# Substitutions in a minibinder against a bacterial PilT domain protein

The starting design is a 64-residue minibinder that lays two helices against its target, a bacterial PilT domain protein. All structures and binding effects here are computed predictions, with no experimental measurements behind them.

Target: MKSYVFDTNILLRYFLEDLEIHYAKAVEVVREIEDEKAIGRLSIVVVAETIWTFGSVYKLNRNIILEQLLQLIALKNMRIIETKKNILMEVLKKMIKNKFDFVDNYLSEIASKKEIFSFDKDFEKLFR

Starting binder: DEDEEELAEAFRALRAALRRVLRAAEEYDGDDDEKLESAYRAYKDAKKEVKDLLERIQRRRERQ

Backbone model:
Amino acid sequence: MKSYVFDTNILLRYFLEDLEIHYAKAVEVVREIEDEKAIGRLSIVVVAETIWTFGSVYKLNRNIILEQLLQLIALKNMRIIETKKNILMEVLKKMIKNKFDFVDNYLSEIASKKEIFSFDKDFEKLFR
Amino acid sequence: DEDEEELAEAFRALRAALRRVLRAAEEYDGDDDEKLESAYRAYKDAKKEVKDLLERIQRRRERQ
């Protein structure tokens, strides 16, 4: 079965739809994954960079990209390279409800509250 | 152009810092670990550098 490793450029073209040729290629790849004809592999580094670029470079509401990423990651054949898919999905859902960046939210999901609190008092706001 | 090269270098540094903090988080076992704290601070610095660079470029281009 074919396997695609996503980079930040492919994701940005897919979500921004600003260059029809590059968008058409990205849509074809995503459709193959939706049809279970291919596997998509996605790094959390690429996810973080995509979210940051969408908000900081293109000046767009980050909740738009967060919701779109949740839909993409939910596809059966999307795999996360560094962590379990449900962990990444919880991180993105947290980001919709606060204003901390991806790294802050990621650390809150994978590390103990006690250890993280020693680095930054603002992390206390990320725990229930 | 020079702006594109500066941005590419700054983004490469940010990506490296992000990989470093994620790797340190995987190795963190709950004990005091200067490695994770140092990686986190370096990531925040790299992120600030990219943000500052983007703002400088935007201001320059708005004056043209």

In binder helix 1, Leu18 and Leu22 cover the target's surface around Val45, and Arg15 pairs with target Glu49. In helix 2, Tyr40, Tyr43, Lys44 and Lys47 face target Asp101, Val103 and Asp104. Each mutant is compared with the baseline, the best design so far.

## Mutant 1

What does Glu37Leu do in helix 2?

Prediction: The modelled interface improves, making this the baseline. Glu37 lies against target Phe119, whereas leucine grazes target Phe123 and Leu126 in a shifted pose. An uncharged side chain probably suits these oily neighbours better.

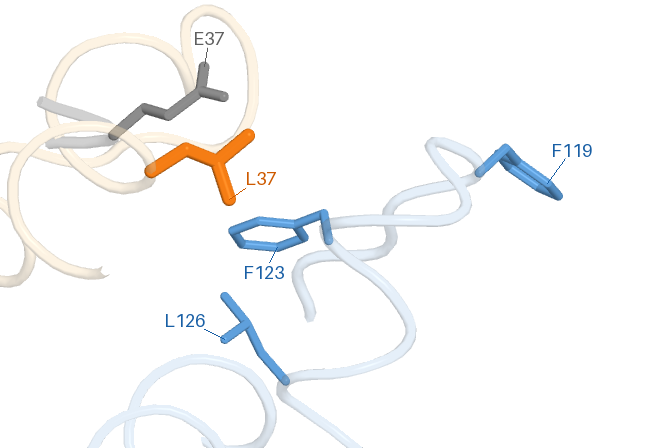
Glu37Leu near target Phe119, Phe123 and Leu126, with the old side chain gray, the new orange and target residues blue. The close-ups each come from a single predicted structure, whose polar contacts are dashed; a bond that most other predictions lack is treated as absent in the text.

## Mutant 2

How does Glu26Ala + Asp33Asn fare?

Prediction: The pair is tolerated, without replacing the baseline. The pose shifts and position 26 loses its backbone hydrogen bond to target Lys114. Loop residue Asn33 gains one to the backbone of target Glu115, perhaps compensating.

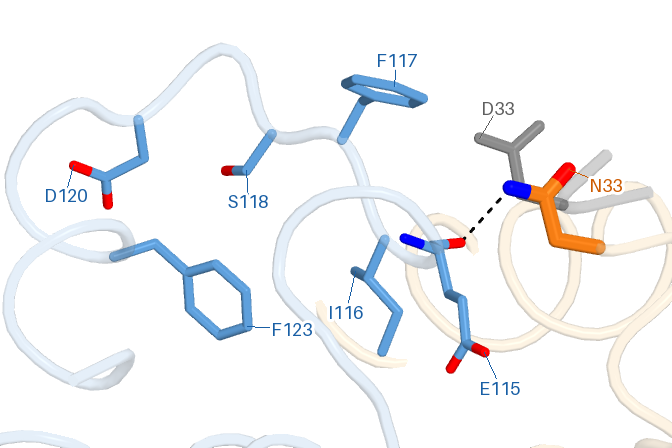
Asp33Asn near target Glu115, Ile116 and Phe117.

## Mutant 3

What follows from Leu14Gln + Tyr28Glu?

Prediction: Predicted binding is weaker, so the baseline stays. Gln14 still meets target Trp52, but loop position 28 loses its packing on target Ile116 and backbone bond to Lys114 as the pose moves. Either polar replacement could be responsible.

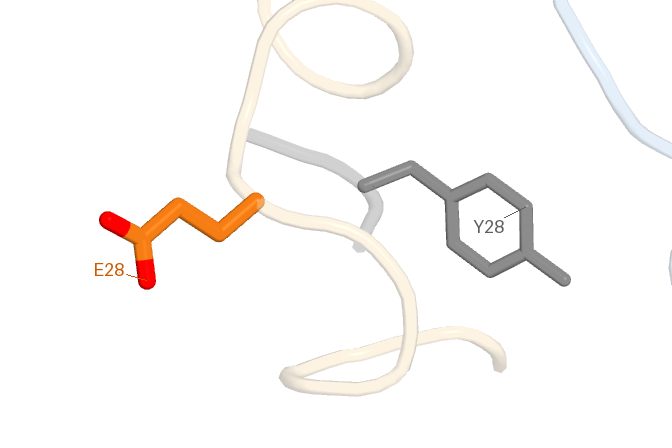
Tyr28Glu, with the old binder laid onto the new pose and no target residue close enough to draw.

## Mutant 4

What is the effect of Tyr40Phe in helix 2?

Prediction: It is predicted to be severely damaging and is dropped. Tyr40 nestles against target Val103, Leu107 and Leu126 and hydrogen-bonds to Asp104. With phenylalanine, no reliable binding arrangement emerges. Only the hydroxyl is removed, suggesting that its bond anchors the interface.

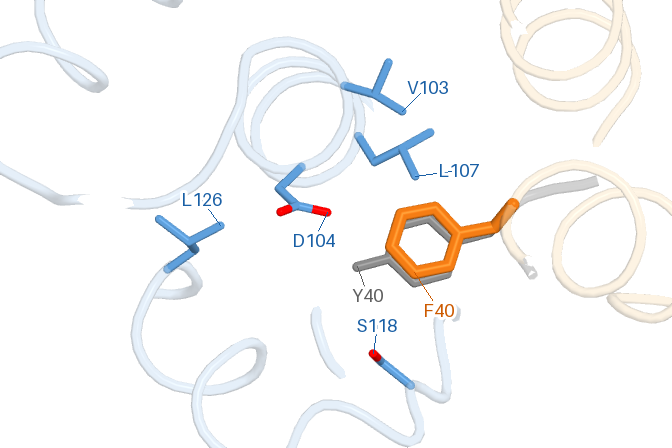
Tyr40Phe near target Val103, Asp104, Leu107 and Leu126.

## Mutant 5

How does Glu26Thr + Asp32Pro compare?

Prediction: It outperforms the baseline in silico and replaces it. The pose shifts, and Thr26, ending helix 1, hydrogen-bonds to target Tyr106, which Glu26 does not. Pro32 makes no lasting contact but may stiffen the loop, so either could contribute.

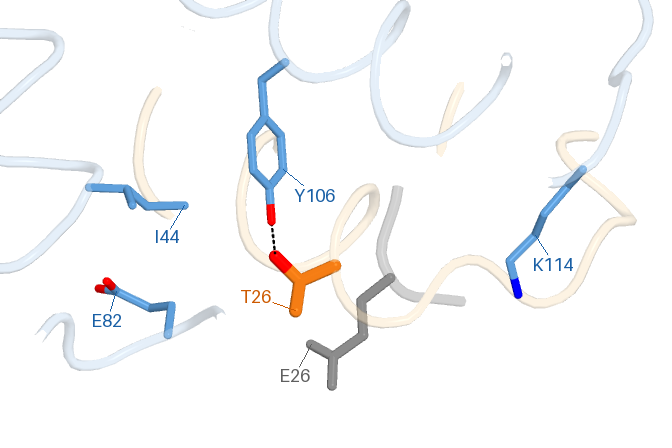
Glu26Thr near target Ile44, Glu82, Tyr106 and Lys114.

## Mutant 6

What does Arg19Glu + Asp31Arg change?

Prediction: A predicted gain results, and both substitutions are kept. Position 19 rests on target Val45 with either charge, and loop position 31 stays out of steady contact. Binder Leu37 settles against target Phe123, but the contacts otherwise explain little.

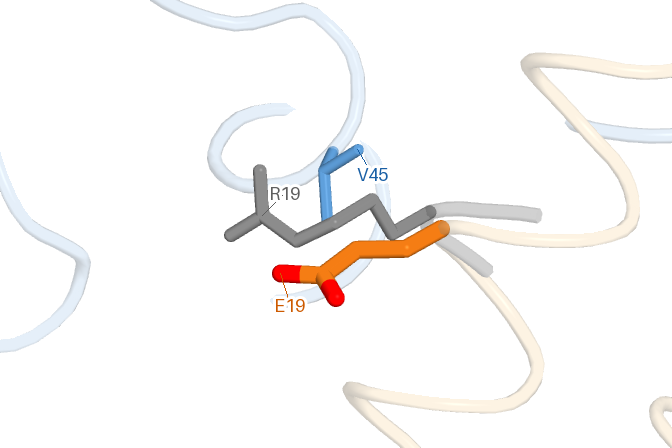
Arg19Glu beside target Val45.

## Mutant 7

What happens with Leu18Ala + Thr26Trp + Tyr43Asn?

Prediction: The modelled interface deteriorates sharply, leaving no dependable pose, and the baseline stands. Leu18's packing on target Ala48 and Glu49, Thr26's bond to target Tyr106 and Tyr43's bond to target Asp101 are all disturbed together, so none can be singled out.

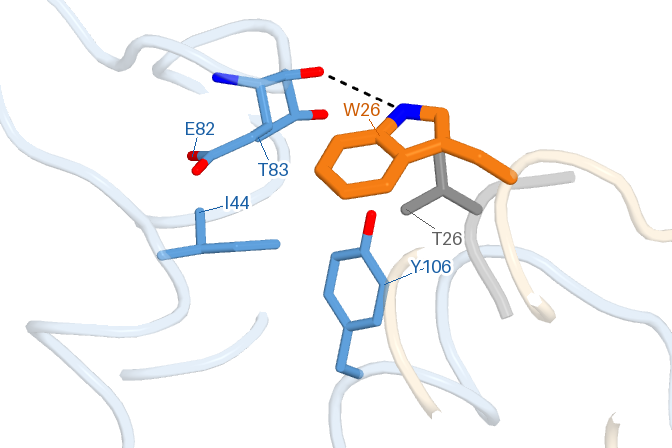
Thr26Trp near target Ile44, Glu82, Thr83 and Tyr106.

## Mutant 8

How does Phe11Arg + Ser38Ala fare?

Prediction: The pair is predicted to be advantageous and is carried forward. Arg11 only brushes target Trp52 and Val57, where phenylalanine packs, while binder Leu54 now reaches Trp52. Position 38 has no steady contact either way, though alanine may stabilise helix 2.

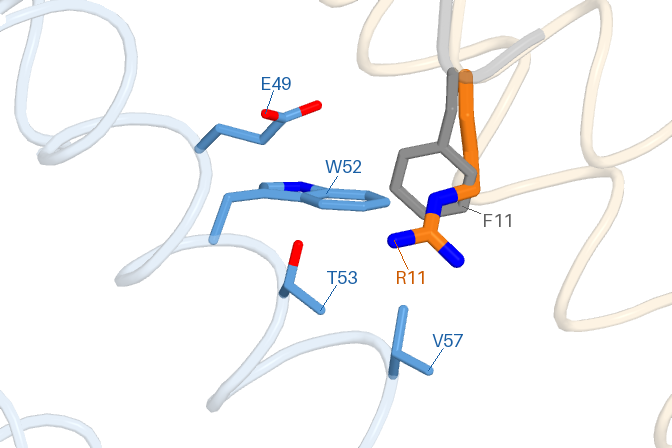
Phe11Arg near target Glu49, Trp52, Thr53 and Val57.

## Mutant 9

What follows from Ala25Pro + Leu37Ile?

Prediction: This mutant underperforms in silico and is set aside. Position 25 loses its fit against target Tyr106 and Leu107, and position 37 moves from target Phe123 and Leu126 to Phe119. Proline may distort helix 1, shifting the pose, though its effect is not isolated.

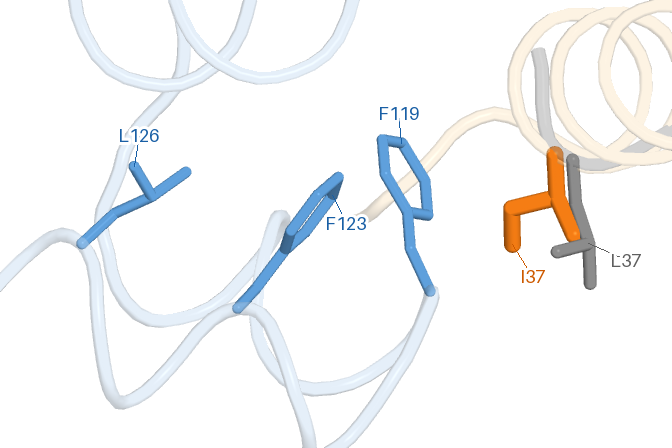
Leu37Ile near target Phe119, Phe123 and Leu126.

## Mutant 10

What does Leu36Tyr do in helix 2?

Prediction: A large predicted loss leaves the baseline unchanged. Leu36 touches target Leu107 and Phe123, but tyrosine keeps only Leu107. Binder Tyr40 also loses target Leu107 and Leu126, suggesting that the bulkier ring crowds its neighbour out.

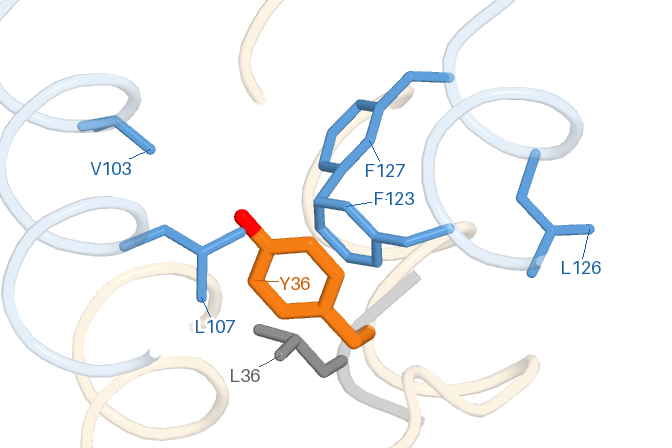
Leu36Tyr near target Leu107, Phe123 and Leu126.

## Mutant 11

How does Asp1Ser + Leu14Met + Lys51Glu compare?

Prediction: Predicted binding is stronger, and this becomes the baseline. Met14 keeps leucine's contact with target Trp52. Unlike lysine, Glu51 packs on that tryptophan and hydrogen-bonds to it, plausibly at the ring NH. Position 1 remains unengaged. Glu51 offers the likeliest explanation, but is not tested alone.

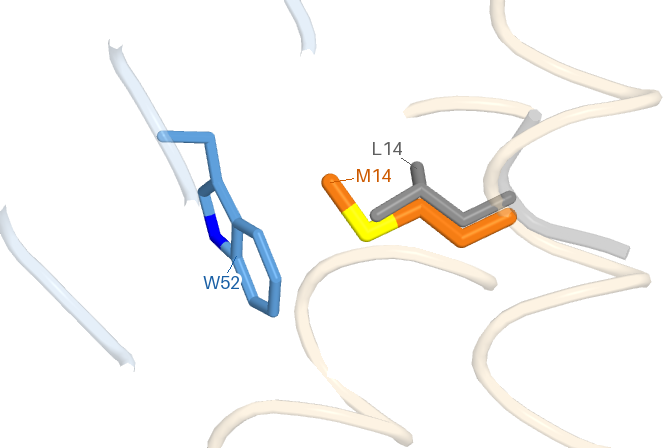
Leu14Met beside target Trp52.

## Mutant 12

What is the effect of Glu27His + Tyr43Phe?

Prediction: Both are tolerated, and the baseline stays. Position 27 has no stable contact before or after. Phe43 keeps the packing on target Val103 but loses the bond to Asp101, so this hydroxyl appears more dispensable than binder Tyr40's.

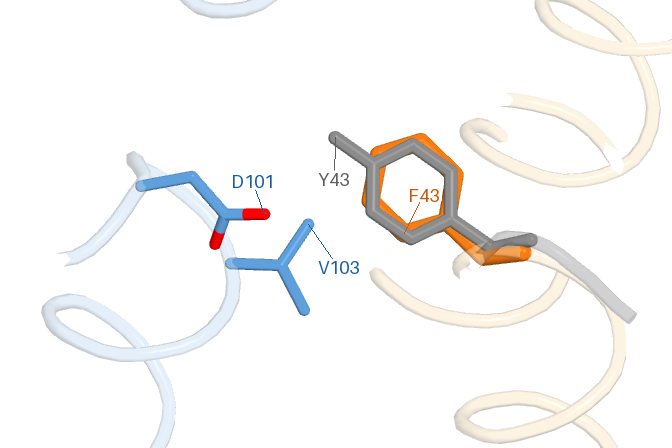
Tyr43Phe near target Asp101 and Val103.

## Mutant 13

What happens with Arg15Lys + Val21Ile + Tyr28Phe?

Prediction: The trio is predicted to be damaging and is discarded. Lys15 touches target Glu49 without arginine's salt bridge or Val45 packing, a plausible cost. Ile21 retains target Val103, while Phe28 trades the backbone bond to target Lys114 for contact with Ala111.

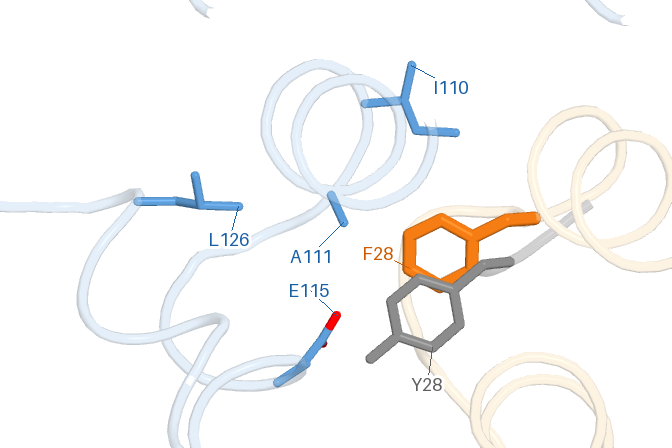
Tyr28Phe near target Ile110, Ala111, Glu115 and Leu126.

## Mutant 14

What does Leu18Gln + Tyr40Gln change?

Prediction: Predicted binding is much weaker, so neither is kept. Gln18 retains only target Ala48, losing Val45 and Glu49. Gln40 retains only target Leu107, with no bond to Asp104. Polar amides seem poor replacements against these largely hydrophobic patches.

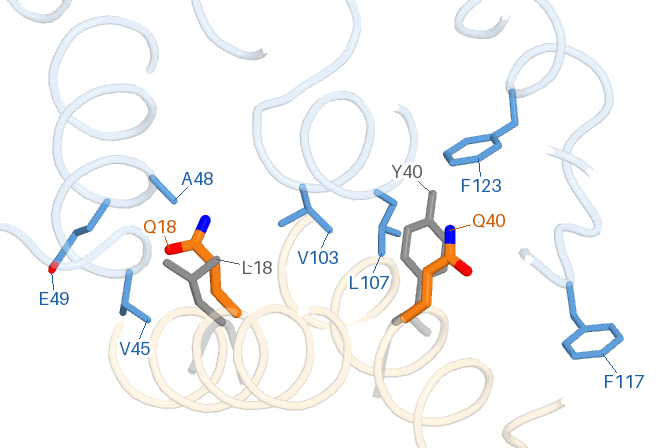
Tyr40Gln and Leu18Gln near target Val45, Ala48, Val103 and Leu107.

## Mutant 15

How does Leu18Trp + Lys47Asn fare?

Prediction: It underperforms badly in silico, without a convincing pose, and is dropped. Tryptophan may overfill leucine's site by target Val45 and Ala48, while asparagine lacks the charge for Lys47's salt bridge to target Asp101. Either could be the cause.

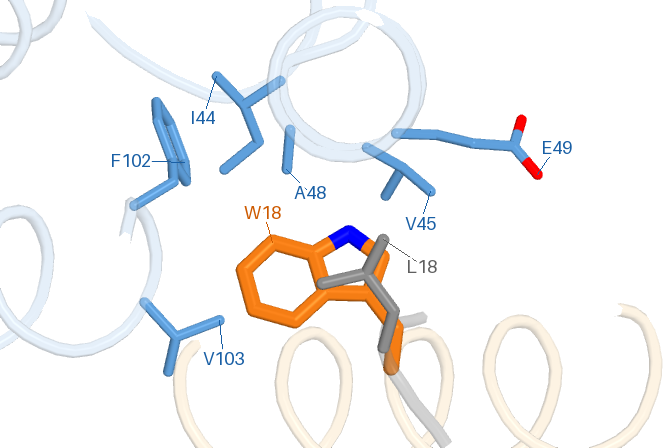
Leu18Trp laid onto the earlier design's pose, near target Val45, Ala48 and Glu49.

## Mutant 16

What follows from Arg11Val + Leu18Asn + Tyr40Glu?

Prediction: The predicted loss is large, no trustworthy pose emerges, and the baseline holds. Arg11 has only glancing contacts to lose. Asn18 would put an amide against target Val45, and Glu40 a negative charge beside target Asp104, making these the likelier causes.

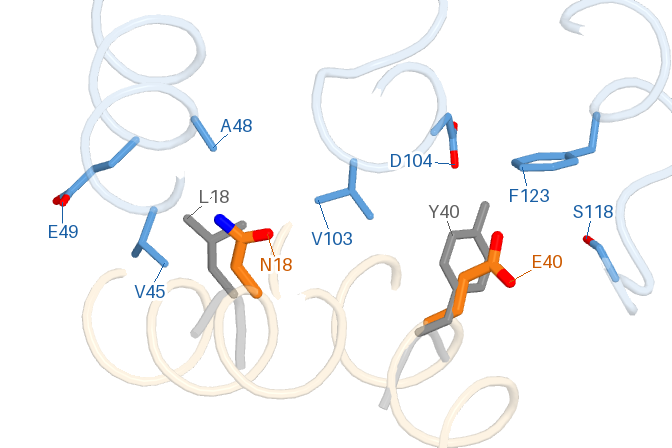
Tyr40Glu and Leu18Asn near target Val45, Ala48, Val103 and Asp104.

## The final design

Mutant 11 is best overall, combining the substitutions of mutants 1, 5, 6, 8 and 11. It far outperforms the start in silico, with a confidently modelled interface.

Final binder: SEDEEELAEARRAMRAALERVLRAATEYDGRPDEKLLAAYRAYKDAKKEVEDLLERIQRRRERQ

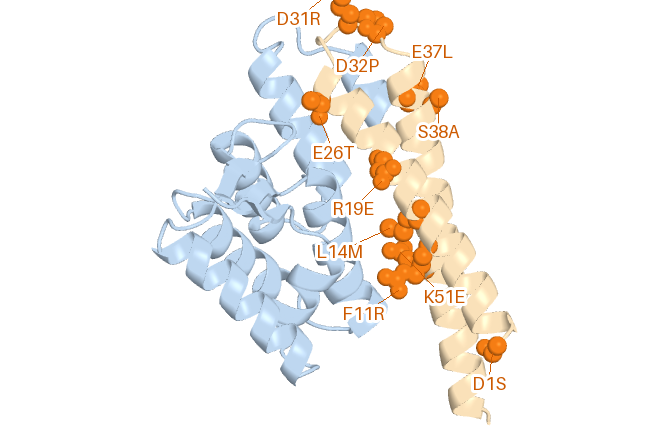
The final complex, with the target pale blue, the binder pale orange and side chains differing from the start as orange spheres.

## What the target wants

The predictions favor tyrosine at binder position 40, with its ring on target Val103, Leu107 and Leu126 and its hydroxyl at Asp104. They favor leucine at 36, beside it, and at 18, against target Val45 and Ala48, although position 18 is never varied alone. Binder Leu22, never varied, and Ala25 extend the packing to target Tyr106, which Thr26 hydrogen-bonds.

Positive side chains meet the target's acids: Arg15 pairs with target Glu49, Lys44 with Asp101 and Asp104, and Lys47 with Asp101. Binder Met14, Val50, Glu51 and Leu54 surround target Trp52, while either tyrosine or phenylalanine appears acceptable at 43.

The clearest things to avoid are removing the hydroxyl at 40 and placing a bulky ring at 36. Combined substitutions also caution against small, polar or oversized residues at 18, proline at 25, and giving up the salt bridges at 15 and 47.